# Fitting a minibinder to a DUF1934 domain

How does a small helical protein grip a surface of strands and loops where greasy side chains lie among charged ones? Covering the hydrophobic groups means also approaching their polar neighbours, which give up water and need something in return. Our target is a DUF1934 domain-containing protein from Bacilli, and our binder has 67 residues.

Target sequence: MSSVQRNIKVKLQTTIDDQGSKEHNEIKSTGKFYRKGKMDVLIFDEIMEKEMKVKNFITIQEGSVNIKRTGLVSMNQKFDINRRTENVYKHPHGAIHMETFTKKIAYKLKDEACGQLILSYTVKLNGQPDERKHELILSFNEEDSQ

Starting binder: MREKFFDTDKYSLEELLEFLRILLEQNAFIGFNRSQKEPIAEEFKEAYGEEGAERVKEIFKEYYKKR

Predicted starting complex, target first:
Amino acid sequence: MSSVQRNIKVKLQTTIDDQGSKEHNEIKSTGKFYRKGKMDVLIFDEIMEKEMKVKNFITIQEGSVNIKRTGLVSMNQKFDINRRTENVYKHPHGAIHMETFTKKIAYKLKDEACGQLILSYTVKLNGQPDERKHELILSFNEEDSQ
Amino acid sequence: MREKFFDTDKYSLEELLEFLRILLEQNAFIGFNRSQKEPIAEEFKEAYGEEGAERVKEIFKEYYKKR
């Protein structure tokens, strides 16, 4: 069963910890939220430099999250609790192989279109042994269409 | 020993520098860190010489300067 698409404000915050060296990133955007059966879906665009656009599709299910990005780059990253998953981050001039191990998925929907997702996971790039520790916090709140 | 991030046999210096800029701009999802600067600079040096290494280091410097 699908709900009506609702307008949302989205804030996606990441912390990346590589051997004690931490980086923080934040993306703010607007988009759409809806529910389809047991799955919650968020859709929002990200505007990069020179007005290049990346579209995000995030699906949230029990024990599983998928982040799909399309446009200038393409990526389909799966987060299955306590499992290793793989994807390729693609660009016209190359690609990066990613191995993800998901340690935590915490998701709370406060009401029809307000909620928070927390992902804790590690990533290995191109088979290298160095792991990067990630914490991703996605917050969203319903808005009018401004 | 480490697997390379860039196909220097297939792409030009400028093409791969463009890719590097995109990877850093998308770092919220990729997770490159300052520790990747020297290995990547070495990849570019091997293929393009000192100019390649210097251009990589400049890109990392610009990225972290804004943060």

Every structure and binding outcome here is computed, not measured. Each variant is built on the best design so far, called the reference, and compared with it. Substitutions are always in the binder.

## Helix 1 and its flanking loops

For binding, is p.Leu23Phe/p.Ile30Arg/p.Phe32Asn/p.Arg67Asp an upgrade or a downgrade?

Prediction: a downgrade. The binder shifts, and its Phe23 and Arg30 leave target Tyr89, the arginine hydrogen-bonding to target Asn25 instead. Binder Asn32 gives up the phenylalanine's contact with target Leu125, and Asp67 has no lasting partner. Lost hydrophobic cover may matter, though no substitution can be singled out.

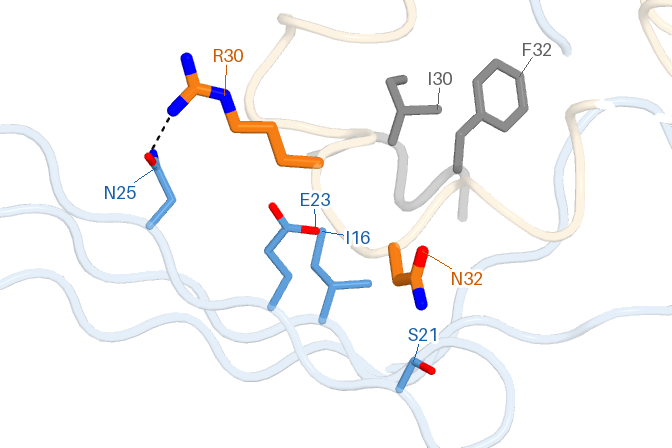
Substitutions p.Phe32Asn and p.Ile30Arg near target Ile16, Ser21, Glu23 and Asn25, with the old binder laid onto the new pose, old side chains gray, new ones orange and target residues blue. Here and below, any dashes link polar atoms that lie close in one sampled model; only those that persist from model to model count as bonds in the text.

Could p.Arg2Glu/p.Phe5Tyr/p.Leu23Lys/p.Gln26Val weaken the interaction?

Prediction: yes, it likely weakens it greatly. In helix 1, Val26 cannot make the glutamine's hydrogen bonds to target Glu46, Arg69 and Tyr89, while Lys23 brings a charge against target Ile96. In the N-terminal loop, Glu2 loses target Gln128, and Tyr5 retains only that residue. Polar and hydrophobic contacts suffer together.

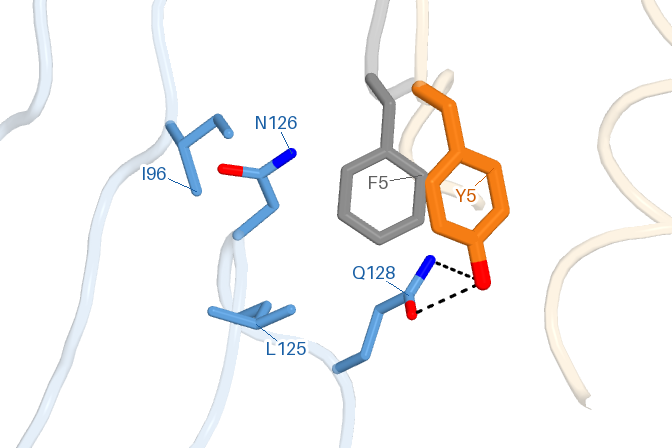
Substitution p.Phe5Tyr with target Ile96, Leu125, Asn126 and Gln128.

Claim: p.Tyr11Asn/p.Glu25Met/p.Gln26Tyr/p.Ala28Val and the reference bind about equally. True or false?

Prediction: false; the variant binds worse. Binder Tyr26 and Val28 add packing, on target Val54 and Val73 and on Thr14 and Asn25 respectively. But the glutamine's hydrogen bonds vanish, as do those from binder positions 11 and 25 to the target backbone. The added packing apparently fails to compensate.

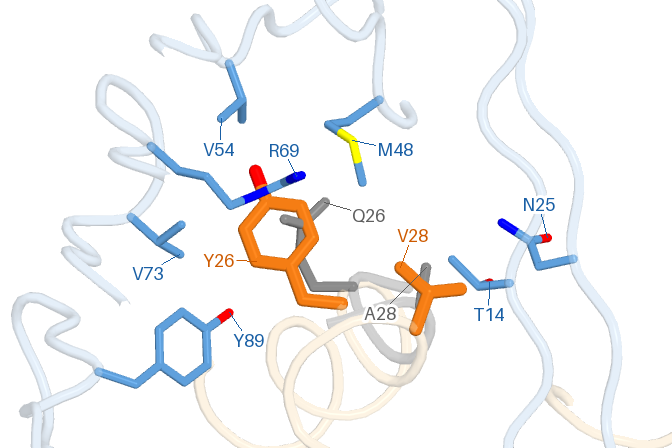
Substitutions p.Gln26Tyr and p.Ala28Val with target Thr14, Asn25, Met48, Val54, Arg69, Val73 and Tyr89.

Should we expect p.Phe29Arg to leave binding intact, or change it?

Prediction: leave it intact. Binder Phe29 lies against target Leu12, Ile27, Ile67, Arg69 and Met75. Arginine abandons the hydrophobic members of that group, but forms a salt bridge with target Glu46 and a hydrogen bond with Asn25. These plausibly offset both the lost packing and the nearby positive charge of Arg69.

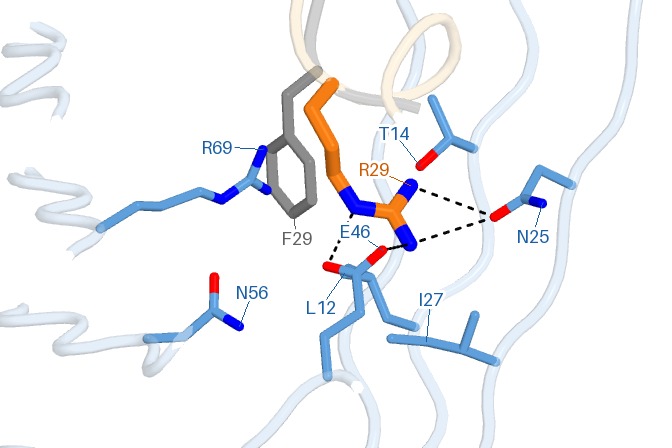
Substitution p.Phe29Arg with target Leu12, Asn25, Ile27, Glu46 and Arg69.

How does p.Glu25Tyr/p.Ser35Ile stack up against the reference?

Prediction: roughly level. Binder Tyr25 removes a like-charge pairing with target Glu49 and still rests on Met48. In helix 2, Ile35 trades a hydrogen bond to target Asp18 for simple contact, and binder Gln26 loses its bond to target Tyr89. Gains and losses may cancel.

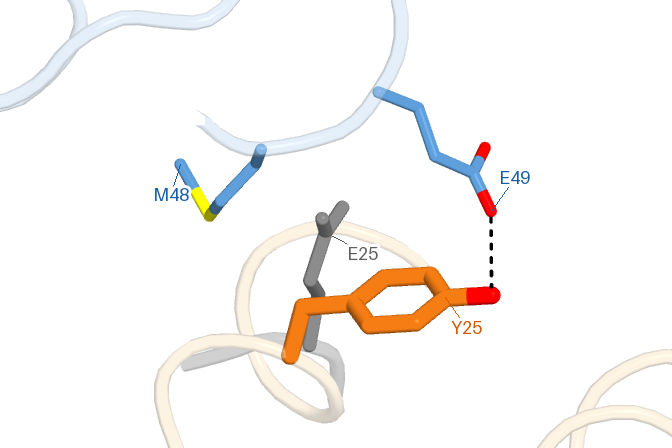
Substitution p.Glu25Tyr with target Met48 and Glu49.

Is p.Phe5Ala/p.Phe19Trp/p.Asn33Glu/p.Tyr64Phe an upgrade or a downgrade?

Prediction: a downgrade. Binder Ala5 makes backbone bonds but uncovers target Ile96 and Leu125. Binder Glu33 puts negative charge beside target Asp18 and Glu23, and Phe64 lacks the hydroxyl that bonded to Glu23. Any of these could outweigh binder Trp19's new contact with target Leu72 and Pro92. The starting design remains the reference.

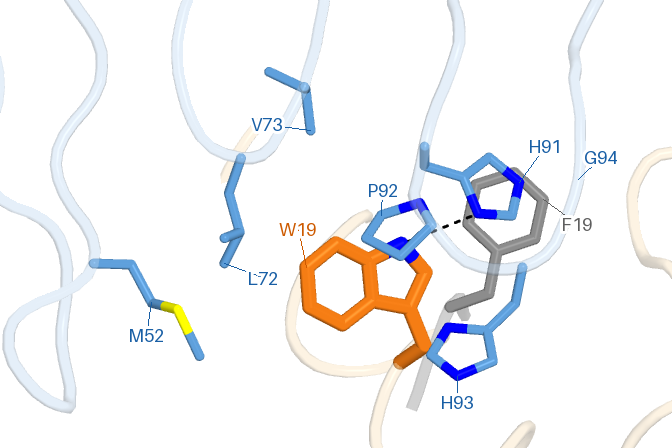
Substitution p.Phe19Trp with target Leu72, His91, Pro92, His93 and Gly94.

## Around target Asp18 and Arg69

Could p.Met1Gly/p.Asn33Thr weaken the interaction?

Prediction: unlikely; it should strengthen it. In the loop after helix 1, asparagine bonds to the backbone of target Ser21. Thr33 instead bonds to Asp18 and nestles against Ser21 and Glu23, and a small, neutral hydroxyl plausibly suits this acidic patch. Binder position 1 has no stable contact either way, so threonine is the likelier cause, though it is not tested alone. Both substitutions enter the reference.

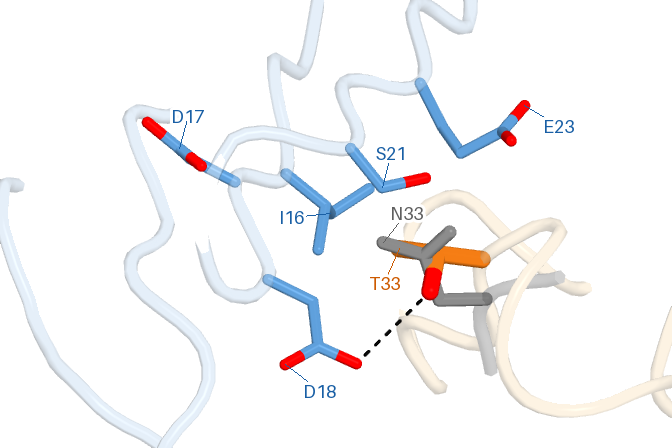
Substitution p.Asn33Thr with target Asp18, Ser21 and Glu23.

Claim: p.Gln26Asp and the reference bind about equally. True or false?

Prediction: false; the variant binds better. Binder Asp26 turns a hydrogen bond with target Arg69 into a salt bridge, keeping the bond to Tyr89 and the packing on Met48. This short carboxylate seems to gain more from Arg69 than it pays for approaching target Glu46. Asp26 is carried forward.

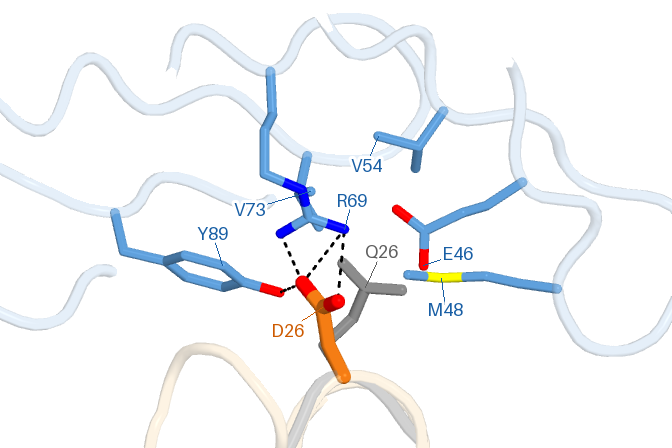
Substitution p.Gln26Asp with target Glu46, Met48, Arg69 and Tyr89.

Should we expect p.Glu3Met/p.Asp26Gly to leave binding intact, or change it?

Prediction: change it, for the worse. Binder Gly26 has no side chain to offer target Arg69 or Tyr89, and glycine also tends to loosen helices. Binder Met3 reaches target His97 but loses the backbone bond to Gln128, and neighbouring contacts rearrange. The missing carboxylate is a reasonable suspect.

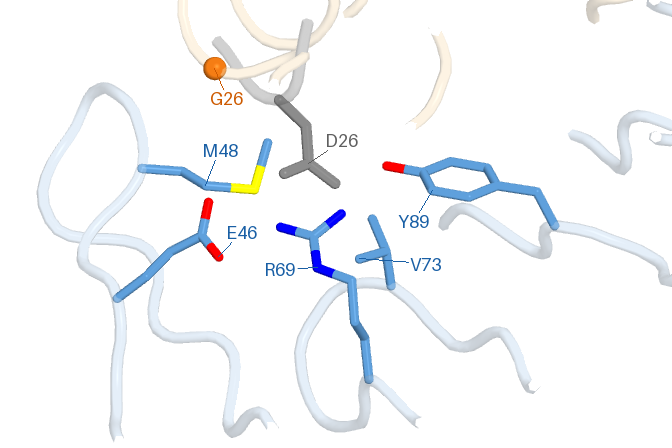
Substitution p.Asp26Gly with target Glu46, Met48, Arg69 and Tyr89.

How does p.Phe5Tyr/p.Phe29Asp stack up against the reference?

Prediction: behind it. Binder Tyr5 keeps most of its packing and adds a hydrogen bond to target Gln128. Binder Asp29 pairs with target Arg69 but leaves Leu12, Ile27, Ile67 and Met75. Unlike the long arginine tried here earlier, aspartate may recover too little for the lost ring.

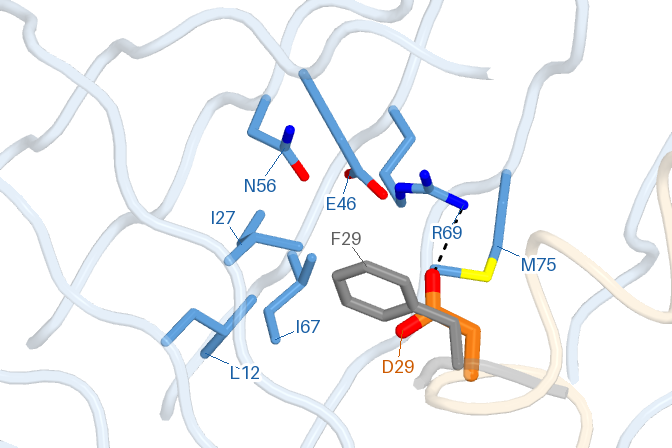
Substitution p.Phe29Asp with target Leu12, Ile27, Ile67, Arg69 and Met75.

## The His93 loop and neighbouring strands

Is p.Glu15Gln an upgrade or a downgrade?

Prediction: neither; a sideways move. Early in helix 1, either residue leans on target His93 and bonds to it through the binder's backbone. That bond needs no side-chain charge, which probably explains the indifference.

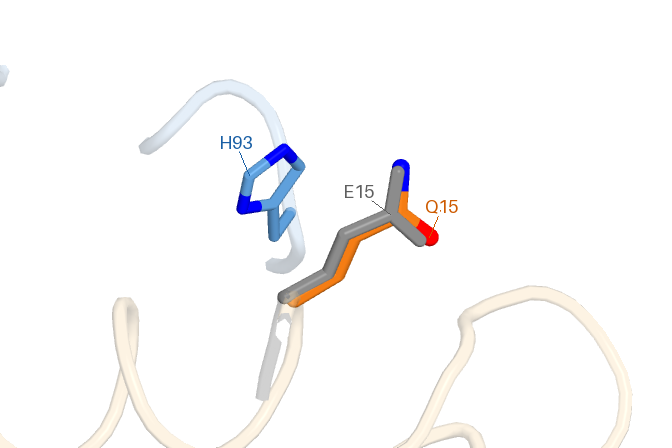
Substitution p.Glu15Gln with target His93.

Could p.Asp26Leu weaken the interaction?

Prediction: yes, it likely weakens it greatly. Leucine resembles aspartate in shape and touches target Val73 and Tyr89, but forms neither the salt bridge to Arg69 nor the hydrogen bond to Tyr89. This spot appears to need a polar partner.

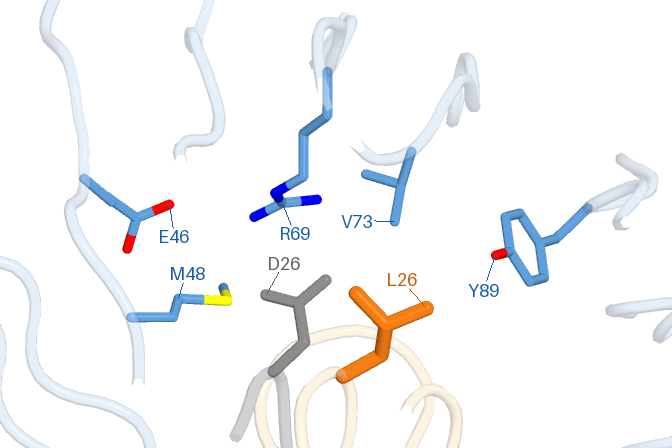
Substitution p.Asp26Leu with target Arg69, Val73 and Tyr89.

Claim: p.Asp26Glu and the reference bind about equally. True or false?

Prediction: false; the variant binds worse. Binder Glu26 keeps the bonds to target Arg69 and Tyr89, so its own contacts do not explain the drop. Elsewhere, binder Phe32 loses target Leu125. Perhaps the extra methylene disturbs how the helix sits.

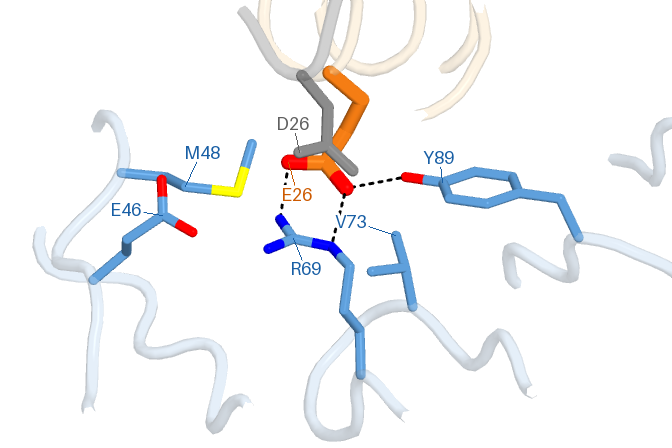
Substitution p.Asp26Glu with target Glu46, Met48, Arg69 and Tyr89.

Should we expect p.Phe5Tyr/p.Glu15Gln/p.Ile30Thr/p.Gln36Asp to leave binding intact, or change it?

Prediction: change it, for the better. Binder Tyr5 preserves the ring's packing and hydrogen-bonds to target Gln128 and Arg132. In helix 2, Asp36 turns a hydrogen bond with Arg132 into a salt bridge, despite nearby target Asp18. Binder Thr30 still touches target Tyr89, and Gln15 behaves as before. The bonds around Arg132 may drive the gain, but tyrosine also appears in losing variants and cannot take sole credit. The whole set enters the reference.

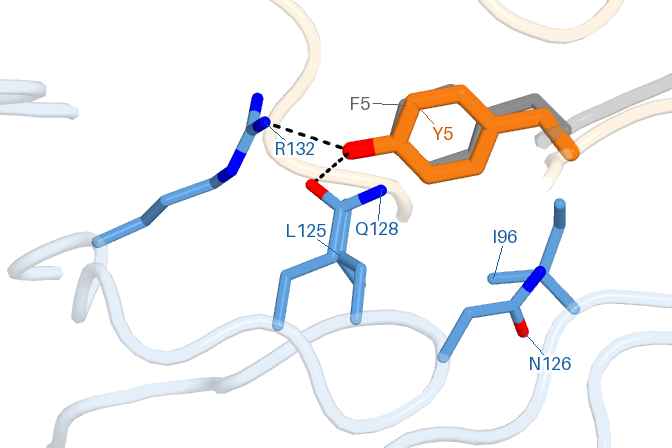
Substitution p.Phe5Tyr with target Ile96, Leu125, Asn126, Gln128 and Arg132.

## The Glu49 edge and the aromatic contacts

How does p.Lys66Arg stack up against the reference?

Prediction: roughly level. Lys66, at the end of binder helix 3, forms a salt bridge with target Glu49, whereas arginine only grazes it. The bridge evidently contributes little, as is common where water competes for the charges.

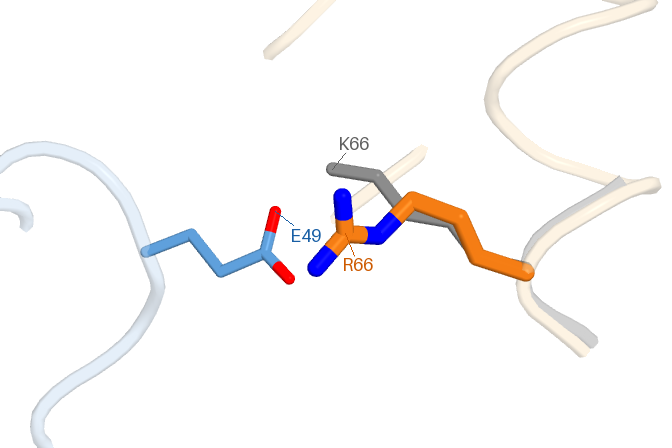
Substitution p.Lys66Arg with target Glu49.

Is p.Gln15Glu an upgrade or a downgrade?

Prediction: neither; a sideways move. Restoring glutamate leaves the packing and backbone bond to target His93 unchanged. This suggests that the gain from the four joint substitutions lies among the other three.

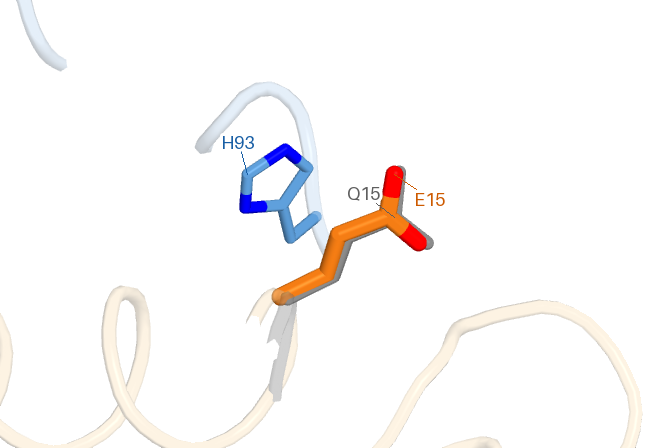
Substitution p.Gln15Glu with target His93.

Could p.Phe29Leu/p.Phe32Tyr weaken the interaction?

Prediction: yes, it likely weakens it greatly. Binder Leu29 keeps target Arg69 but loses Leu12, Ile67 and Met75, without the compensating bonds that arginine makes there. Binder Tyr32 still meets target Leu125, though its hydroxyl finds no partner, and binder Tyr5 slips off target Ile96. Either substitution could contribute.

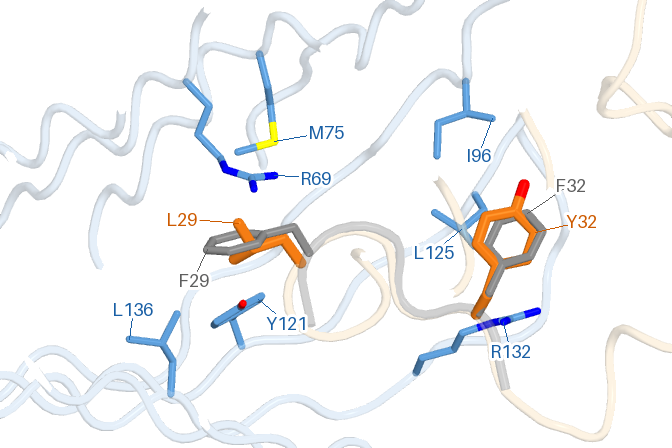
Substitutions p.Phe29Leu and p.Phe32Tyr with target Arg69, Met75, Ile96 and Leu125.

Claim: p.Phe19Tyr/p.Ile22Met/p.Asp26Tyr/p.Thr33Lys and the reference bind about equally. True or false?

Prediction: false; the variant binds far worse. Binder Tyr19 gains a bond to the backbone of target Ala95, and Met22 extends to target Met52 and Val73. However, binder Tyr26 forfeits the bonds to target Arg69 and Tyr89, while Lys33 pairs with target Asp18 but crowds the like-charged Arg132. Losing Asp26 is probably part of the cost.

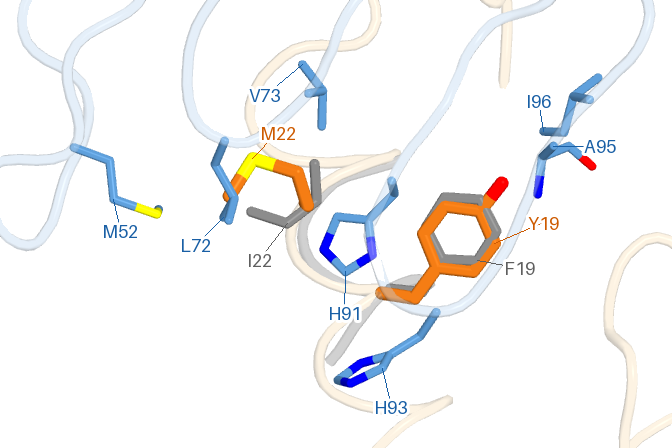
Substitutions p.Phe19Tyr and p.Ile22Met with target Met52, Leu72, Val73, His91, His93, Ala95 and Ile96.

Should we expect p.Arg2Lys/p.Lys66Arg to leave binding intact, or change it?

Prediction: leave it intact. Binder position 2 now has no persistent contact with either side chain. Arg66 this time keeps the bridge to target Glu49, yet fares much as it does without it. The reference stands.

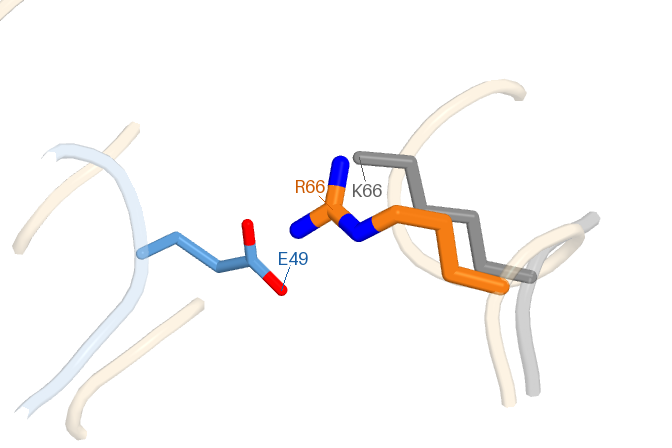
Substitution p.Lys66Arg with target Glu49.

## What the target wants

The best design carries p.Met1Gly/p.Phe5Tyr/p.Glu15Gln/p.Gln26Asp/p.Ile30Thr/p.Asn33Thr/p.Gln36Asp. It is predicted to bind far better than the starting design, with a confidently modelled interface.

Final binder: GREKYFDTDKYSLEQLLEFLRILLEDNAFTGFTRSDKEPIAEEFKEAYGEEGAERVKEIFKEYYKKR

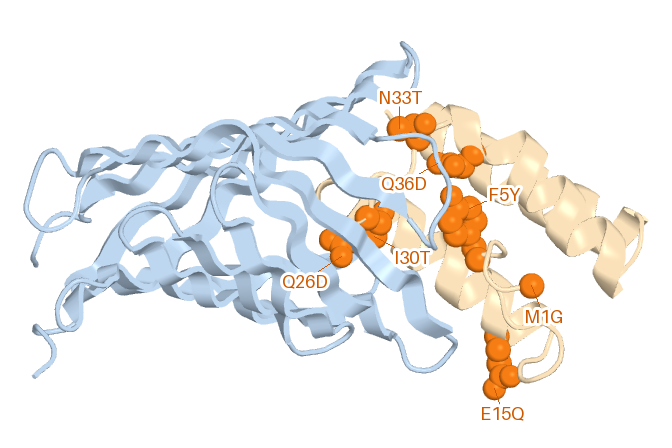
The final complex, with the target pale blue, the binder pale orange and side chains that differ from the start as orange spheres.

The predictions favor a hydrophobic helix face with closely fitted polar groups. The clearest preference is aspartate at binder position 26, facing target Arg69 and Tyr89. Even glutamate falls short there.

Around it, the favored design keeps binder Phe19, Ile22 and Leu23 over target Leu72, Tyr89, His91 and Ile96, with binder rings at positions 5 and 32 against target Leu125. Binder position 29 suits phenylalanine on target Leu12, Ile67 and Met75, or arginine reaching Glu46. On evidence from joint substitutions, the predictions also favor binder Thr33 beside target Asp18, and binder Tyr5 and Asp36 bonding to target Arg132. Binder positions 15 and 66 tolerate the conservative swaps tried.

The models argue against nonpolar or bulky residues at binder position 26. Less directly, they argue against a charge at binder position 33 and against shrinking the rings at 5, 29 and 32.